The starting design was an antibody Fv modelled against protein translation factor SUI1 homolog, with heavy-chain CDR-H1 lying along a target loop and the helix after it, and both chains meeting the target's N-terminal stretch. All structures and binding outcomes here were computed, not measured in an assay.

Target: MKDKNFTGIPKELQPWEGFDRNNEVVKISVDKRRYGKVVTLIEGIDPKVEDINEIAKSLKKKVASGGTVKDGKIIELQGDHRETARAQLESMGFKVQMV

Starting design: VH: QVQLVQSGAEVKKPGASVKVSCKASGYTSRIGVDHWVRQAPGQGLEWMGYIFTVDNEPKYNEKFKGKATMTSDTSASTAYMELSSLRSDDTAVYYCARTGGYRQKFGFYWGQGTTVTVSS VL: DIVMTQSPSTLSASVGDRVTITCKASQSIDDSLAWYQQKPGKAPKLLISDATNLQSGVPSRFSGSGSGTEFTLTISSLQPDDFATYFCQQYDTWPWTFGQGTKLEIK

Computed backbone of the complex, before any changes:
Amino acid sequence: MKDKNFTGIPKELQPWEGFDRNNEVVKISVDKRRYGKVVTLIEGIDPKVEDINEIAKSLKKKVASGGTVKDGKIIELQGDHRETARAQLESMGFKVQMV
Amino acid sequence: QVQLVQSGAEVKKPGASVKVSCKASGYTSRIGVDHWVRQAPGQGLEWMGYIFTVDNEPKYNEKFKGKATMTSDTSASTAYMELSSLRSDDTAVYYCARTGGYRQKFGFYWGQGTTVTVSS
Amino acid sequence: DIVMTQSPSTLSASVGDRVTITCKASQSIDDSLAWYQQKPGKAPKLLISDATNLQSGVPSRFSGSGSGTEFTLTISSLQPDDFATYFCQQYDTWPWTFGQGTKLEIK
């Protein structure tokens, strides 16, 4: 059965088929802060090929929590949202490692 | 939500050049393909070419080689098309369109169009 | 270049009508055909890809059929929002080409 490129782009030139992300593993961890607060840290997203601000926006919406992007490449979510963040990032096609 | 916003309408004299911009928002990946399509007044649509956002590799319809130059500023999520040596028959609405990125919902979205008018 | 020929060029119809627009390719394009809707002053909107694949958010009254050189777009029960110009487009062979369009007008 022929694989169809329904956007008109030759299959070999489609970014998602020619893009190799084997070296890019998104790491999720929890960092304990002062006064019993915790944050969820999301690291390993390459801001040159990913729009990290859009990813952070999506994660904040999904977890219904505050958050920020630090240093243009680390996403912090207020609270412990490791499992929800993992599921959301995996649904976006990232490989995720829980640390 | 995905959105493509193009620069505003342009009025130019023959011989001038114009650069149309197309800014994408709502895509979680910067990887994608930006397309340029034109529509002359009262006419159909023509594919001008497309460009991969990450390696800045354009492919042109031969009709537009030497007329159009396509580039991508991936960090700004913005595509550009420059038209050189404008003539009156370059008068048209110019659309950008974008094929969705690697890990987001696949989609094909269009900008609102940029009217370029070339007149003496 | 592959020439895409649409018929009819203009189609007058009433709300509730079943309408069919055809598109012929000058050589086989397999099923690499898209249908677009365009309203005045607006960008084209993709309705159908791969000849038959209805895009998300497009009403189910729209359907496509065909393969090879002959394709149809069918609107099963015309609604007021459907009065527009429709284009077919092949993406089998670069450069990709559009049909000249079919204007669907209220009768």

Residues are numbered sequentially along each chain, not by an antibody scheme. Heavy-chain Thr28, Ser29 and Arg30 hydrogen-bonded to the target backbone between Pro47 and Asp51. Heavy-chain Phe52 rested on target Ile9, Leu13 and Pro15, CDR-H3 reached target Phe6, Trp16 and Glu50, and light-chain Tyr91 and Trp96 together covered target Phe6, Gly8 and Ile9.

After heavy-chain S29G + light-chain W96F, the binder was predicted to hold the target more loosely than the starting design did. The serine had hydrogen-bonded to the backbone of target Val49, and the tryptophan had lain against target Gly8 and Ile9. This candidate could not be placed reliably, and the pairing left the responsible swap unclear.

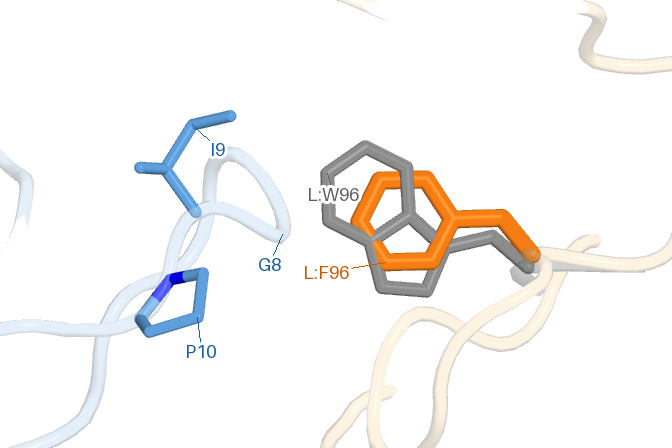
Light-chain W96F, overlaid on the earlier pose near target Gly8 and Ile9, with the old side chain gray, the new one orange and target residues blue. Here and below, any dashes link polar atoms that lie close in one sampled model; the discussion ignores those that don't recur across predictions.

Next to the starting design, the light-chain D31G candidate was predicted to bind about equally well. Neither aspartate nor glycine at this CDR-L1 position kept a steady contact with the target, which suggests that the charge contributed little.

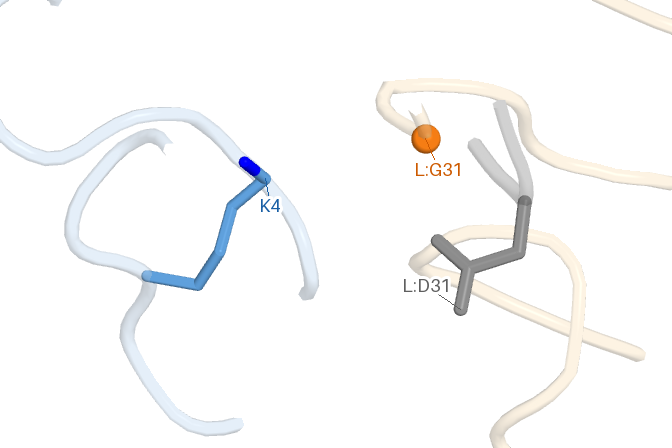
Light-chain D31G, shown with target Lys4.

The heavy-chain F52L swap was roughly neutral for predicted affinity. The smaller leucine in CDR-H2 still met target Pro15 but no longer reached Ile9 or Leu13, so the ring's broader coverage appeared dispensable.

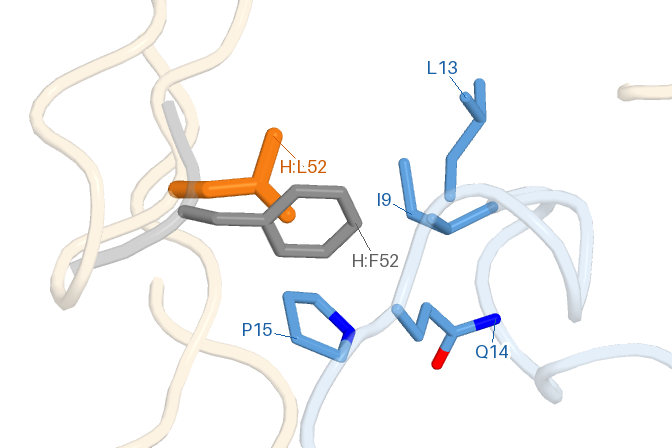
Heavy-chain F52L beside target Ile9, Leu13 and Pro15.

After heavy-chain S29F, the modelled hold on the target was looser than that of the starting design. No reliable pose emerged, but phenylalanine has no hydroxyl to offer the backbone of target Val49, and its ring may have been too bulky for the serine's place.

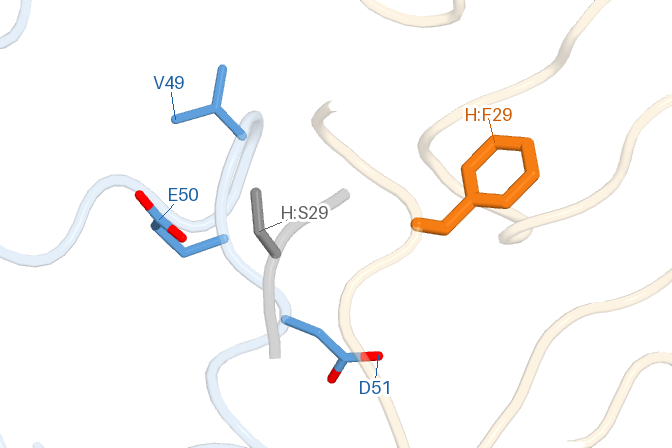
Heavy-chain S29F, overlaid on the earlier pose near target Val49, Glu50 and Asp51.

Compared with the starting design, the heavy-chain T28N candidate was predicted to bind far worse. Threonine had paired its backbone with that of target Asp51 while leaning on Glu54 and Ile55 in the target helix. Asparagine is more polar and lacks threonine's methyl group, so it plausibly suited that surface poorly, though there was no dependable pose to confirm this.

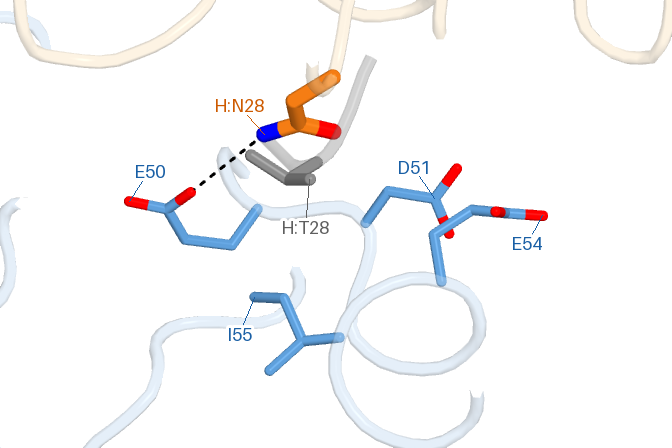
Heavy-chain T28N with target Asp51, Glu54 and Ile55.

The heavy-chain R30K swap left computed affinity about the same. Lysine lost arginine's hydrogen bond to the backbone of target Glu50, but kept those to Pro47 and Val49 and still lay along the same target loop. Another long, positively charged donor seemed an adequate substitute.

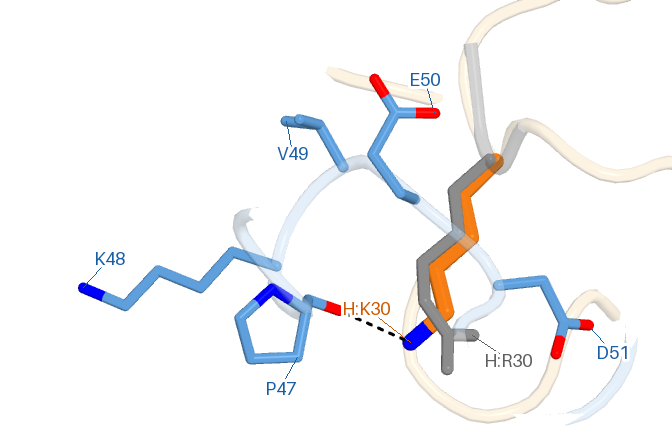
Heavy-chain R30K beside the target loop from Pro47 to Asp51.

After heavy-chain S29L, the binder was expected to hold on far more loosely than the starting design, and its position became uncertain. Like glycine and phenylalanine, leucine cannot make a side-chain hydrogen bond to target Val49. The shared pattern suggested that this site needed a small polar residue.

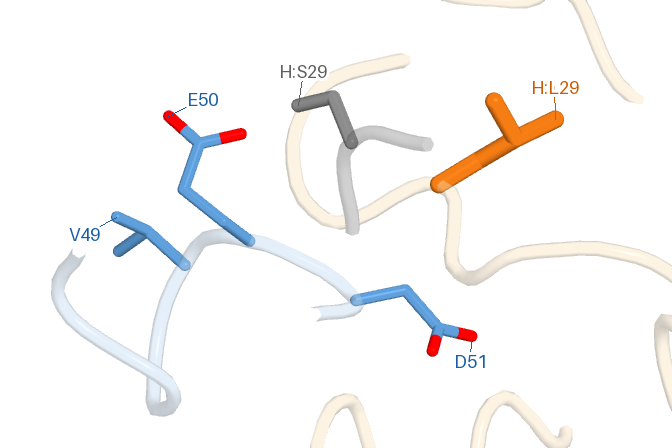
Heavy-chain S29L, overlaid on the earlier pose near target Val49, Glu50 and Asp51.

Against the starting design, still the best design so far, the heavy-chain F52I candidate had about equal predicted binding. Of the ring's target partners, isoleucine retained only Pro15. The pose shifted, and heavy-chain His35 gained a hydrogen bond to the backbone of target Leu13, perhaps offsetting some lost packing.

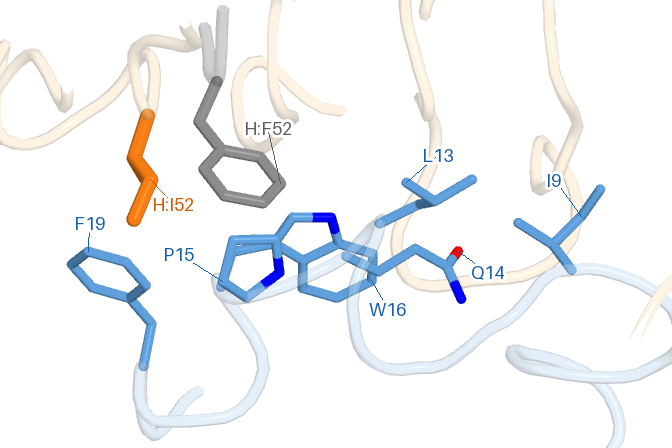
Heavy-chain F52I with target Ile9, Leu13, Pro15 and Trp16.

The heavy-chain F106N swap enhanced predicted affinity and was carried forward. The CDR-H3 phenylalanine had pressed against target Phe6, whereas asparagine found no steady partner, and heavy-chain Tyr102 also lost touch with target Arg21. These contacts do not explain the gain.

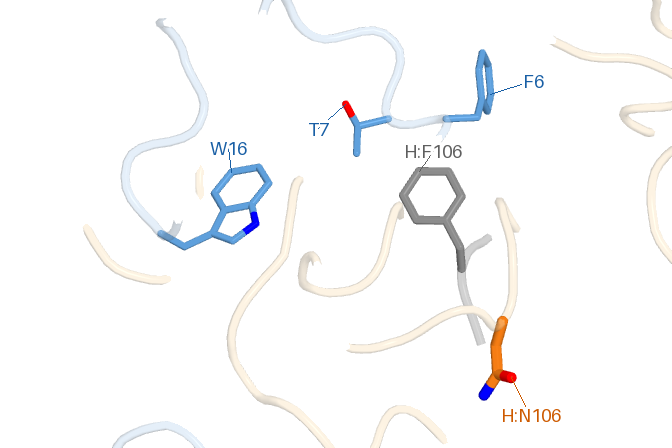
Heavy-chain F106N near target Phe6, Thr7 and Trp16.

With heavy-chain R30Y added, the binder was predicted to hold on more loosely than the best design so far. Tyrosine preserved the backbone pairing with target Val49 and the packing along that loop, but lost the hydrogen bonds to target Pro47 and Glu50. Since lysine had kept the Pro47 bond and was tolerated, reaching that backbone carbonyl probably mattered.

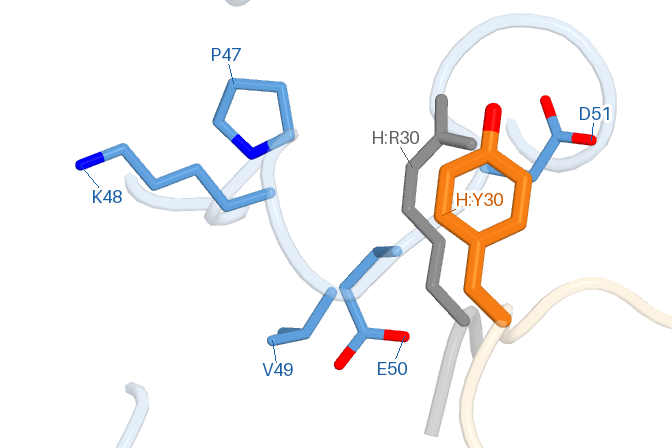
Heavy-chain R30Y beside target Pro47, Val49 and Glu50.

Next to the best design so far, the heavy-chain T28Y candidate was computed to bind worse. Tyrosine kept the contacts with target Asp51, Glu54 and Ile55, reached target Met92 and hydrogen-bonded to target Ser58. However, the hydrogen bonds that threonine made to target Arg21 in this background disappeared, as did a salt bridge between light-chain Asp92 and target Lys2. Taken with the asparagine result, this suggested that threonine's compact fit was worth more than extra reach.

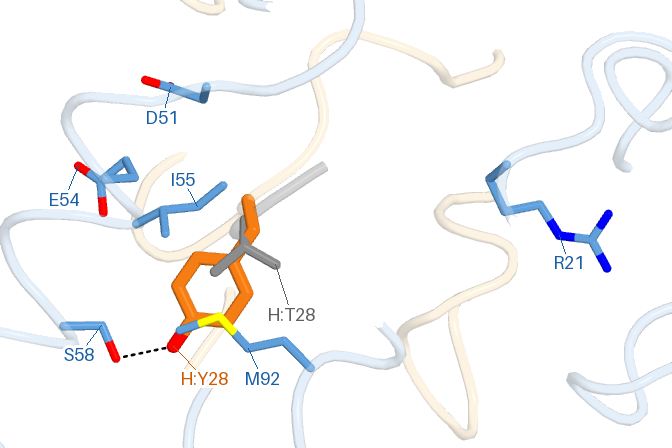
Heavy-chain T28Y among target Arg21, Glu54, Ile55, Ser58 and Met92.

Together, heavy-chain G101L + light-chain D92Y were about neutral for modelled affinity. In CDR-H3, leucine settled against target Trp16, which glycine had only grazed, while in CDR-L3, tyrosine gave up aspartate's salt bridge to target Lys2. A gain and a loss may have cancelled, or neither may have mattered much. Neither swap was kept.

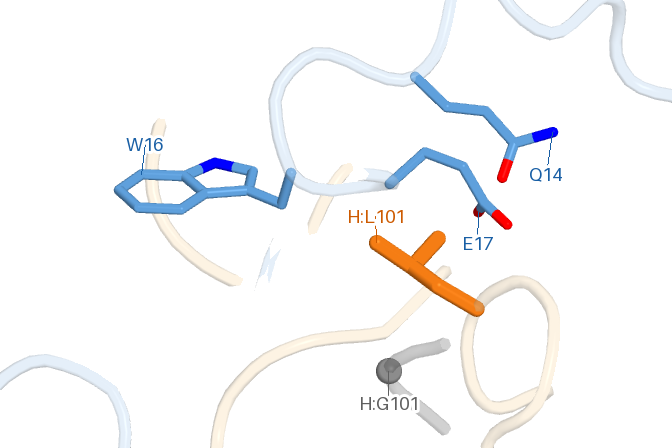
Heavy-chain G101L near target Gln14, Trp16 and Glu17.

After light-chain W96F alone, the predicted hold was about as tight as that of the best design so far. The smaller ring met target Gly8 instead of Ile9, and heavy-chain Tyr50 took up the Ile9 contact. This pointed to heavy-chain S29G as the likelier cause of the earlier paired loss, although the backgrounds differed.

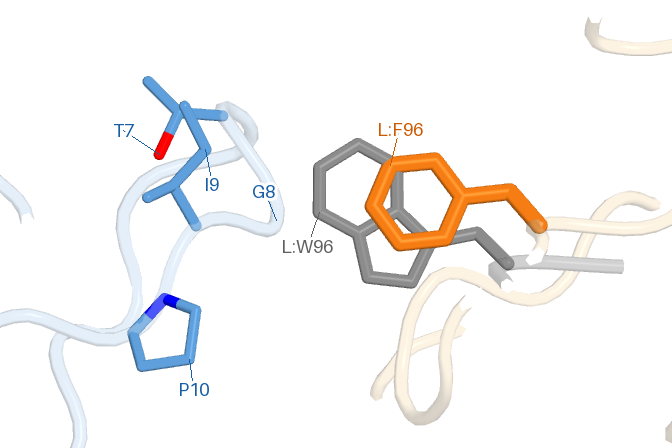
Light-chain W96F beside target Gly8, Ile9 and Pro10.

Compared with the best design so far, the heavy-chain R103N + light-chain W96S candidate was predicted to bind far better, and both swaps were carried forward. The CDR-H3 arginine had formed a salt bridge with target Asp20, whereas asparagine lay against target Met1. The serine gave up tryptophan's contact with target Ile9 and only brushed Gly8. The pose shifted: heavy-chain His35 hydrogen-bonded to the backbone of target Thr7 and met Gly8, heavy-chain Tyr50 covered target Ile9, and light-chain Asp92 lost its salt bridge to target Lys2. Smaller side chains may have let the target's N-terminal stretch settle more favorably, but neither swap can be credited alone.

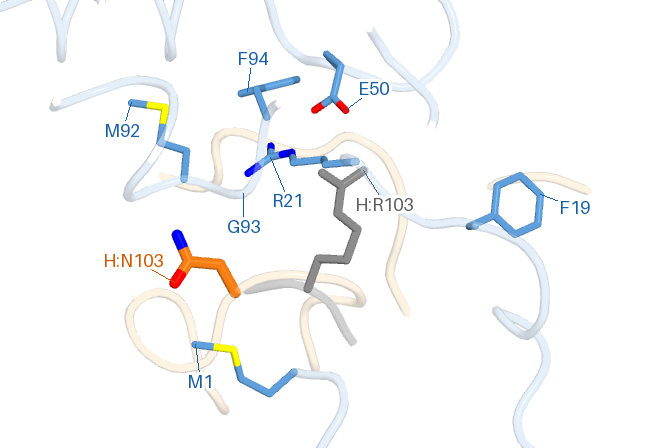
Heavy-chain R103N with target Met1, Phe19, Arg21 and Glu50.

The light-chain D92M swap made little difference to predicted affinity and was not kept. In the shifted pose, aspartate and methionine alike only skimmed target Pro10 and Glu12, so removing the charge apparently cost little.

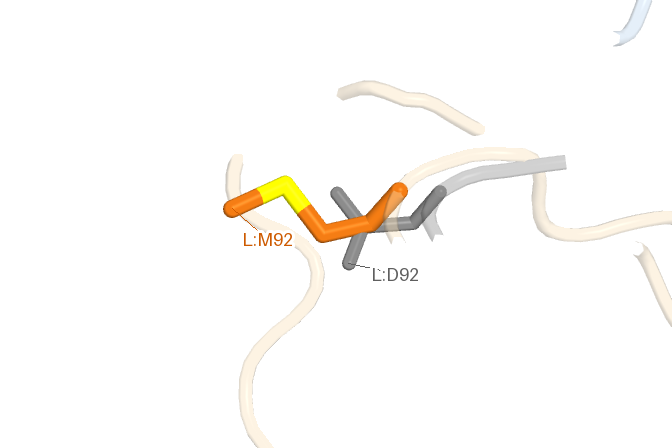
Light-chain D92M, with no target residue close enough to be drawn.

After heavy-chain Q104P, the binder was predicted to hold on more loosely than the best design so far. Glutamine had made only glancing contact with target Met1 and Asn5, and proline only with Asn5. Elsewhere, heavy-chain Thr28 lost its packing against target Glu54, and heavy-chain His35 against target Gly8. Proline restricts the backbone, so it may have acted indirectly by reshaping CDR-H3.

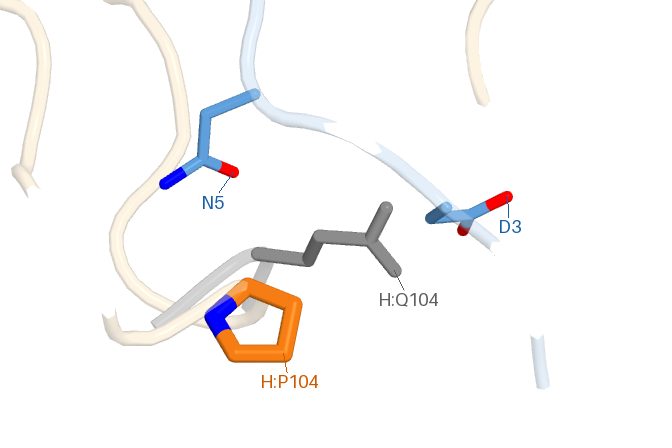
Heavy-chain Q104P near target Asp3 and Asn5, with the old binder overlaid on the new pose.

The best design overall carried heavy-chain R103N + heavy-chain F106N + light-chain W96S. It was predicted to bind far better than the starting design, with moderate confidence in the modelled interface.

Final design: VH: QVQLVQSGAEVKKPGASVKVSCKASGYTSRIGVDHWVRQAPGQGLEWMGYIFTVDNEPKYNEKFKGKATMTSDTSASTAYMELSSLRSDDTAVYYCARTGGYNQKNGFYWGQGTTVTVSS VL: DIVMTQSPSTLSASVGDRVTITCKASQSIDDSLAWYQQKPGKAPKLLISDATNLQSGVPSRFSGSGSGTEFTLTISSLQPDDFATYFCQQYDTWPSTFGQGTKLEIK

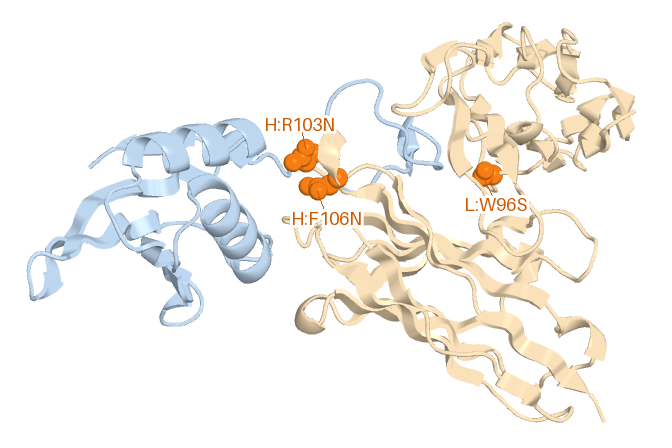
The whole final complex, with the target pale blue, the binder pale orange and side chains that differ from the start as orange spheres.

For this target, the predictions favored an intact CDR-H1 against the target segment from Pro47 to Ile55: a compact threonine at heavy-chain position 28, a small hydrogen-bonding serine at 29, and a long donor such as arginine or lysine at 30. Hydrophobic residues formed much of the remaining interface, with heavy-chain Ile31, Val33 and Phe52 over target Pro15, Trp16 and Phe19, and heavy-chain Phe108 and light-chain Leu46 and Tyr91 around target Phe6. Heavy-chain position 52 accepted aliphatic as well as aromatic side chains.

Near the target's N-terminal stretch, the predictions preferred smaller polar residues: asparagine at heavy-chain 106, and asparagine at heavy-chain 103 together with serine at light-chain 96. They argued against replacing heavy-chain Thr28 or Ser29, against tyrosine at heavy-chain 30, and against proline at heavy-chain 104.